# Changing a minibinder against adenosylcobinamide kinase

The target, adenosylcobinamide kinase: MSVLWILGEAKSGKSELAEEIFARLPGKKFYIGTLPRTPKWMSTIKKHAARRPKSWKLIEITDDMDVATEIIRRSGECEVVSVLLDGWGVYLRRRALRWGEENVNATLDDEMIFVNEMYEEYRRLVDVCNYLIVVEHISAAPPTPDDYEADSATWRVRAVVSRCLAEADKVIYHDIEDVSHKDRRFVEKMANEMMMHSKVHIQH

The starting binder, a helical protein of 78 residues: MSELYKLGYKVLEEIEVSDAVKNIIAYALWAMSGRSKEENKKAAKKFKKIDHPKVREFVEKLEEVAEKYWKKKEKEKR

The site on the target comprised a proline-rich loop from Ile138 to Tyr148, a helix from Trp155 to Glu167, and nearby strand residues including Leu7, Val171 and Tyr173. The binder met it mainly through its second helix, with further contacts from the first and third. All structures were computed, and each change was judged to help, harm or preserve binding by calculation rather than measurement.

## Aspartate in place of Tyr5, tyrosine in place of Phe47

The binder's Tyr5 lay against target Tyr148 and hydrogen-bonded to it, while Phe47 rested on target Leu165 and Ala166. This mutant came out far behind the starting design in the prediction. It could not be placed reliably on the target. Losing the ring at position 5 or bringing a hydroxyl to a nonpolar patch could each have been responsible.

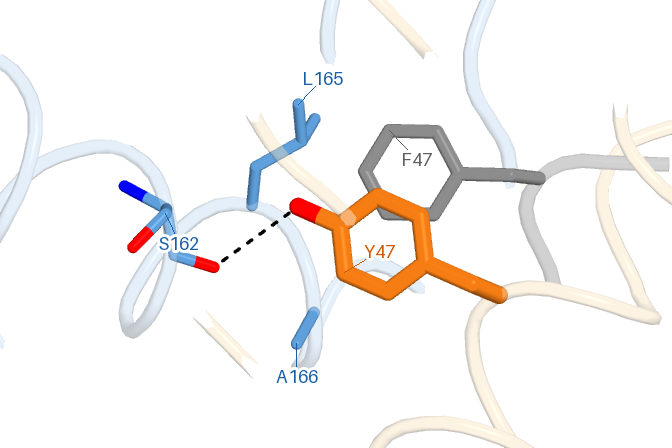
Tyrosine in place of Phe47 near target Leu165 and Ala166, with the old side chain gray, the new one orange and target residues blue. These views use one predicted model apiece and draw its polar contacts as dashes; only those that persist from model to model count as bonds in the text.

## Tyrosine in place of Asp19, leucine in place of Phe47

Asp19, on the binder's second helix, touched target Ala140 and Ala141, and Phe47 met the target helix. The pair of changes was computed to be strongly unfavorable, and no dependable binding position emerged. Leucine may have covered the helix less well than a ring, though that change was not isolated.

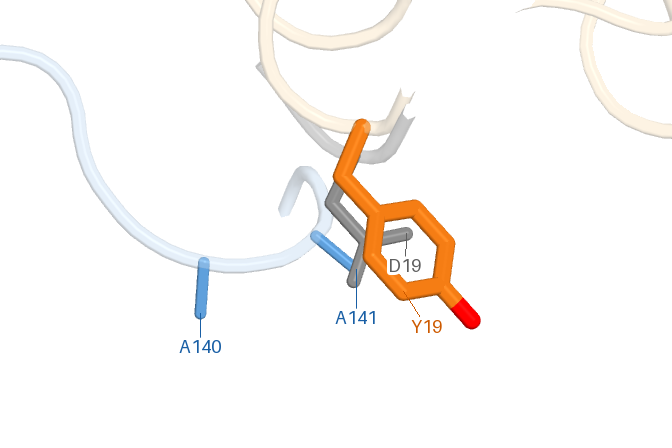
Tyrosine in place of Asp19, beside target Ala140 and Ala141.

## Valine in place of Tyr5, histidine in place of Phe47

These changes again removed the binder rings facing target Tyr148 and the Leu165–Ala166 patch. By the model, the mutant was much less likely to bind, and its placement was uncertain. Three different replacements of Phe47 had now fared badly, suggesting a preference for a large nonpolar ring, although each had come with a second change.

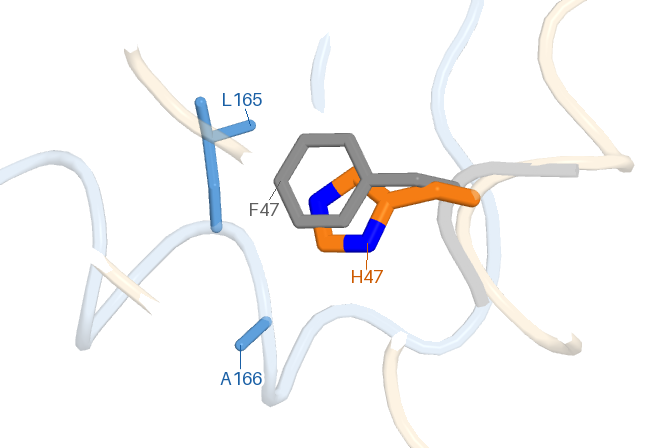
Histidine in place of Phe47, laid onto the earlier design's pose near target Leu165 and Ala166.

## Leucine in place of Ala26

The binder's Ala26, midway along the second helix, only grazed target Pro142 and Arg158. Enlarging it was computed to be unfavorable. With no trustworthy arrangement to inspect, one could only infer that leucine lacked room in this version of the interface.

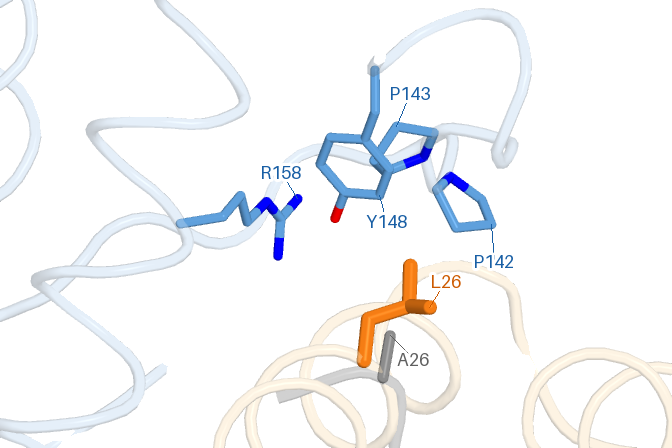
Leucine in place of Ala26, among target Pro142, Pro143, Tyr148 and Arg158.

## Arginine in place of Asn23, valine in place of Ile24

The binder's Asn23 hydrogen-bonded to target Ser139 and Arg158 and touched Ile138 and Pro142. Its neighbor Ile24 nestled against target Leu7, Ile138 and Tyr173. The prediction put this mutant far behind, without settling where it sat. A long, positive arginine would probably struggle to reproduce asparagine's short-range bonds, especially beside the target's own arginine.

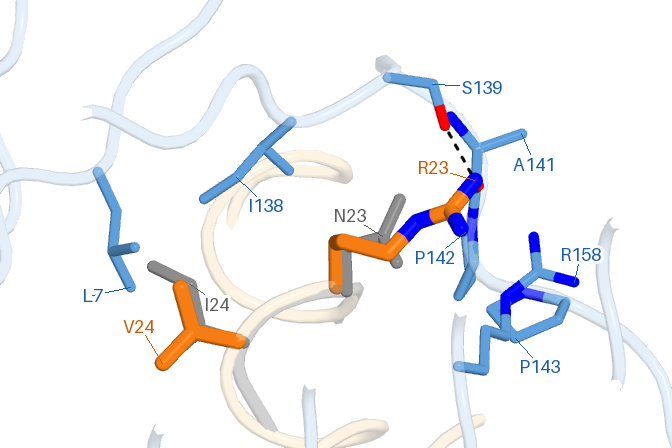
Arginine in place of Asn23 and valine in place of Ile24, near target Leu7, Ile138, Ser139 and Arg158.

## Valine in place of Ala20, methionine in place of His52

Both original binder residues touched target Tyr173, and Ala20 also met Glu9. The changes were computed to be about neutral, so the starting design remained the running best. Both replacements kept those contacts, Val20 added a backbone hydrogen bond with target Ala140, and binder Asn23 reached Ala141. The extra contacts brought no evident benefit.

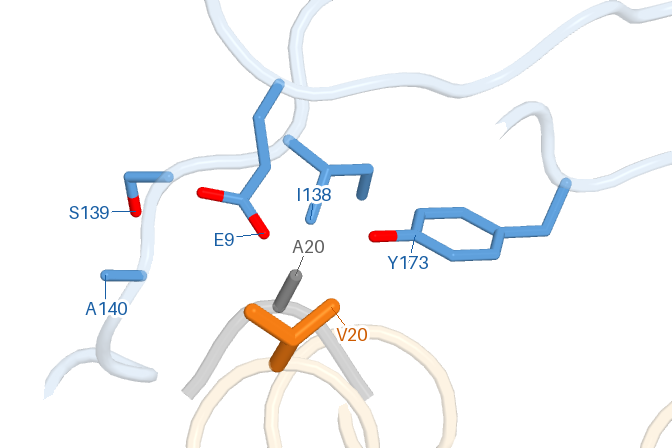
Valine in place of Ala20, near target Glu9, Ala140 and Tyr173.

## Arginine in place of Lys22, threonine in place of Ile24

The binder's Lys22 leaned on target Pro142, and Ile24 occupied the hydrophobic patch around Ile138. The model rated this mutant less likely to bind and left its position unresolved. Arginine preserved the charge, so threonine's hydroxyl among nonpolar groups seemed the likelier, though unproven, cause.

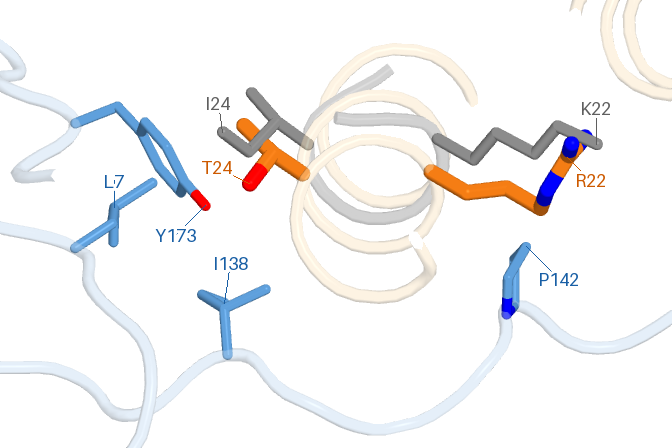
Arginine in place of Lys22 and threonine in place of Ile24, near target Leu7, Ile138, Pro142 and Tyr173.

## Tyrosine in place of Asp19, valine in place of Ile24

The binder's Asp19 bordered target Ala140 and Ala141, while Ile24 contacted Leu7, Ile138 and Tyr173. Together these changes came out ahead in the prediction, and both were carried forward in a new running best.

Tyr19 lay against the same alanines, and Val24 met target Leu165 and Tyr173. Binder Val21 gained contact with Tyr173 and Arg35 formed a salt bridge with target Asp109, while Ala20 left Glu9. A ring may suit the alanines better than a carboxylate, and valine kept position 24 nonpolar, but neither could be credited alone. Their earlier poor showings now pointed toward their partners, Leu47 and Arg23.

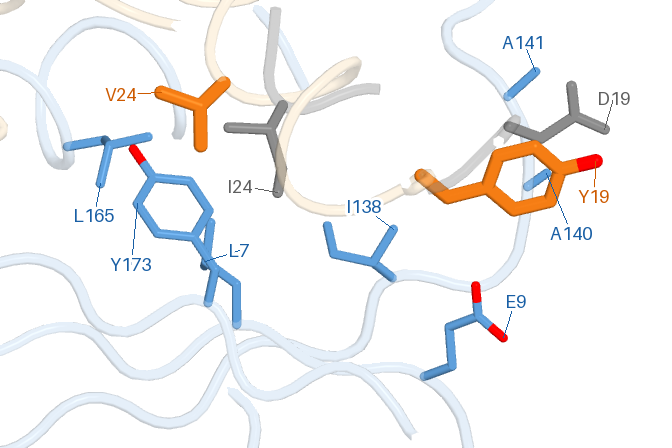
Tyrosine in place of Asp19 and valine in place of Ile24, near target Ala140, Ala141, Leu165 and Tyr173.

## Asparagine in place of Ala20, glutamate in place of Lys22

In the running best, Ala20 touched target Tyr173 and Lys22 touched Pro142. This combination was computed to be highly unfavorable and yielded no credible complex. Position 20 had tolerated nonpolar valine, so asparagine's polarity may have mattered, as may the charge reversal at position 22.

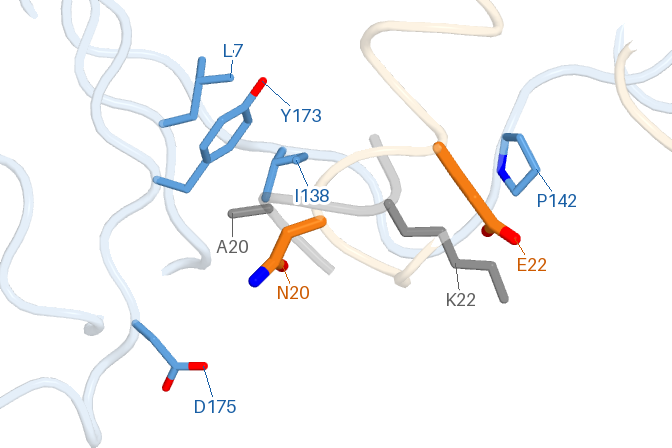
Asparagine in place of Ala20 and glutamate in place of Lys22, near target Pro142, Tyr173 and Asp175.

## Valine in place of Tyr9, glycine in place of Ala31

Tyr9, on the binder's first helix, covered target Pro143, Thr144 and Pro145, whereas Ala31 just brushed Ser162. With both made smaller, the binder was more likely to bind, by the model, and this mutant became the running best.

The binder shifted on the target. Val9 only skimmed Pro145, and the Gly31 backbone hydrogen-bonded to Ser162. Binder Tyr19 gained target Pro142 and Pro143, and Ala20 regained Glu9. Meanwhile, binder Met1 and Tyr5 lost their packing against Tyr148, and Lys6 left Pro145. Removing bulk perhaps let the second helix settle better, though the two changes were not separated.

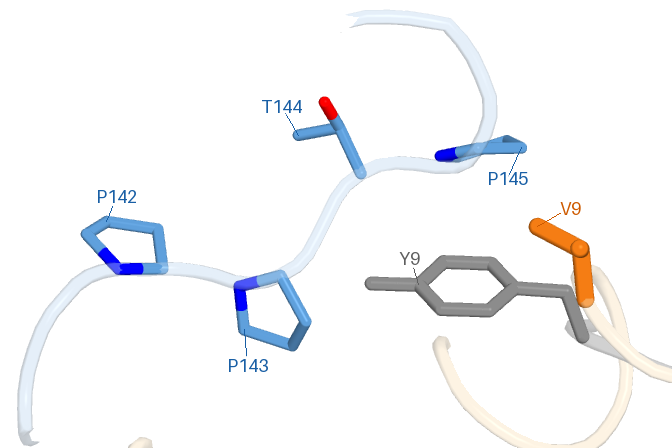
Valine in place of Tyr9, beside the target loop from Pro142 to Pro145.

## Leucine in place of Ala26, threonine in place of Tyr27

The binder's Ala26 now rested against target Arg158. Tyr27 spanned target Ile138, Arg158, Val161, Ser162 and Leu165, with a backbone hydrogen bond to Ser162. The mutant fell far behind in the prediction and had no well-defined placement. Threonine, short and poor at forming helices, probably could not substitute for so broad a ring, although leucine's part remained open.

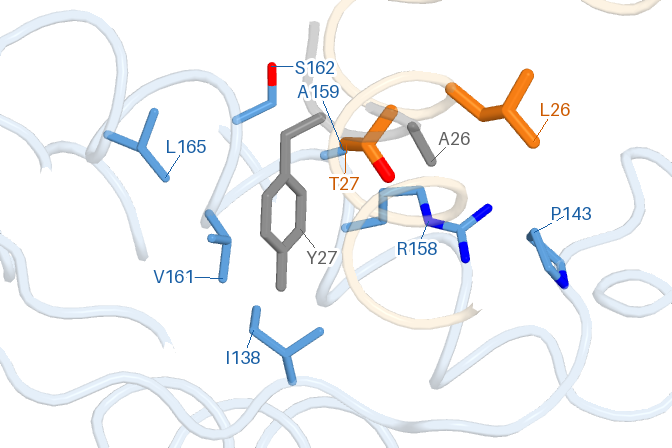
Leucine in place of Ala26 and threonine in place of Tyr27, laid onto the earlier design's pose near target Arg158, Val161, Ser162 and Leu165.

## Glutamine in place of Asn23, leucine in place of Ala26

The binder's Asn23 hydrogen-bonded to the backbone of target Ser139 and Ala141 and to Arg158, and touched Pro143. Ala26 also adjoined Arg158. Binding was far less likely, by the model, which found no convincing arrangement. Glutamine carries the same amide one carbon farther out, possibly enough to misalign those bonds.

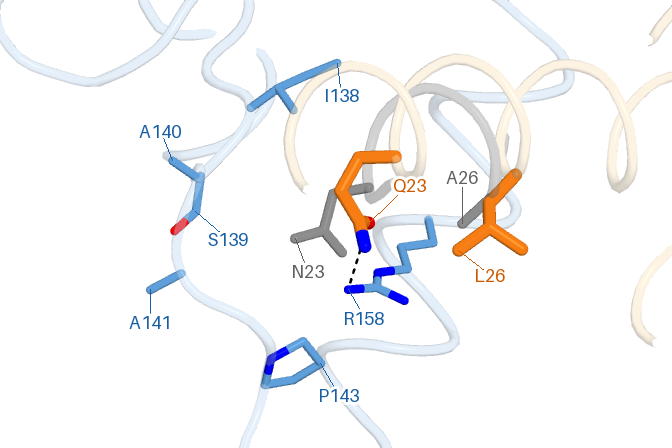
Glutamine in place of Asn23 and leucine in place of Ala26, near target Ser139, Ala141, Pro143 and Arg158.

## Leucine in place of Ala26

Here the binder's Ala26, still against target Arg158, was changed alone. The change was computed to be favorable and entered the running best. Leu26 kept Arg158 and reached target Pro143 and Pro145.

The same change had been unfavorable in the starting design, where binder Tyr9 covered those prolines. Shrinking Tyr9 and shifting the binder plausibly opened space that leucine could fill. The result also implicated Thr27 and Gln23 in the two preceding losses.

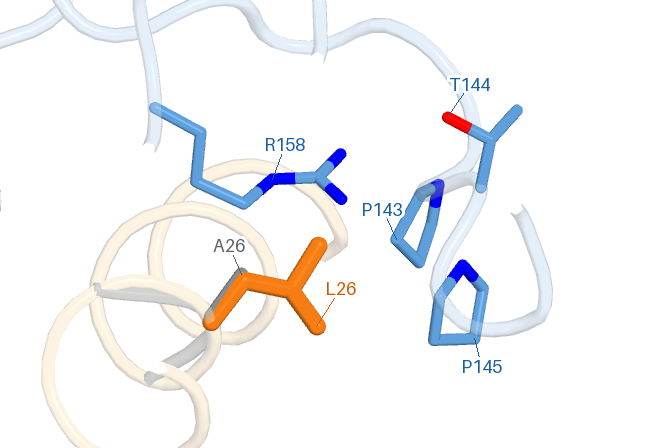
Leucine in place of Ala26, against target Pro143, Pro145 and Arg158.

## Glutamine in place of Asn23, threonine in place of Tyr27

The binder's Asn23 bonded to the backbone of target Ser139 and Ala141 and touched Pro143, while Tyr27 lay along Arg158, Val161, Ser162 and Leu165. This mutant trailed the running best by a wide margin in the prediction.

Gln23 kept the Ala141 bond and touched Ile138, but lost Ser139 and Pro143. Thr27 no longer reached Arg158. Binder Tyr5, Val9 and Tyr19 also lost contacts with the target's prolines, suggesting that the whole loop was held more loosely.

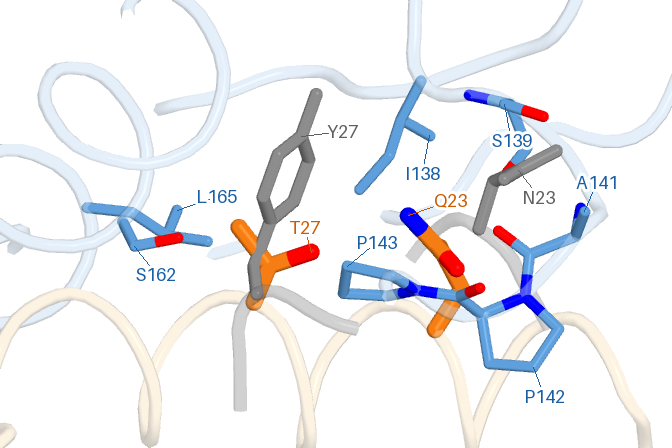
Glutamine in place of Asn23 and threonine in place of Tyr27, near target Ile138, Ser139, Ala141, Ser162 and Leu165.

## Threonine in place of Tyr27, histidine in place of Ala43

The binder's Tyr27 covered the target helix from Arg158 to Leu165, while Ala43, on the third helix, made no consistent target contact. The changes were computed to be very unfavorable, leaving the binder's position in doubt. Histidine may have contributed, but every mutant carrying Thr27 had fallen far behind, which pointed to the missing ring.

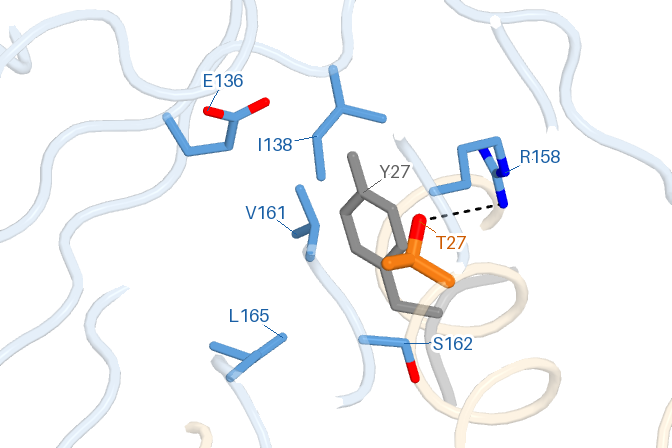
Threonine in place of Tyr27, near target Arg158, Val161, Ser162 and Leu165.

## What the target wants from a binder

The best design overall: MSELYKLGVKVLEEIEVSYAVKNVILYALWGMSGRSKEENKKAAKKFKKIDHPKVREFVEKLEEVAEKYWKKKEKEKR

It carried Val9, Tyr19, Val24, Leu26 and Gly31, came out far ahead of the start in the prediction, and had a confidently modelled interface.

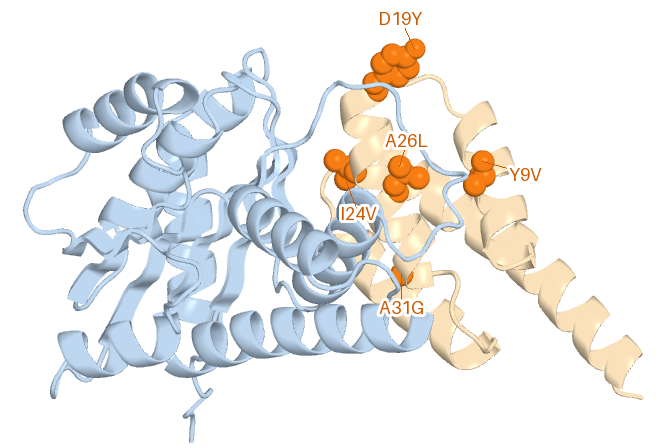
The whole final complex, with the target pale blue, the binder pale orange and side chains that differ from the start as orange spheres.

The predictions favored an interface carried by the binder's second helix, with a short amide at position 23 bonding to the target loop's backbone and a broad ring at 27 along the target helix. They favored nonpolar Val24 against target Leu7, Ile138 and Tyr173, and Tyr19 and Leu26 against the proline-rich loop. Leucine helped only in a design already altered elsewhere, including smaller residues at 9 and 31. Phe47, beside target Ala166, appeared worth keeping, while Trp30 contacted the target helix but was never varied.

The predictions argued against lengthening Asn23, shrinking Tyr27 or replacing Phe47. More tentatively, since these changes came in pairs, they discouraged polar side chains at 20 and 24, a negative charge at 22, and loss of the ring at 5.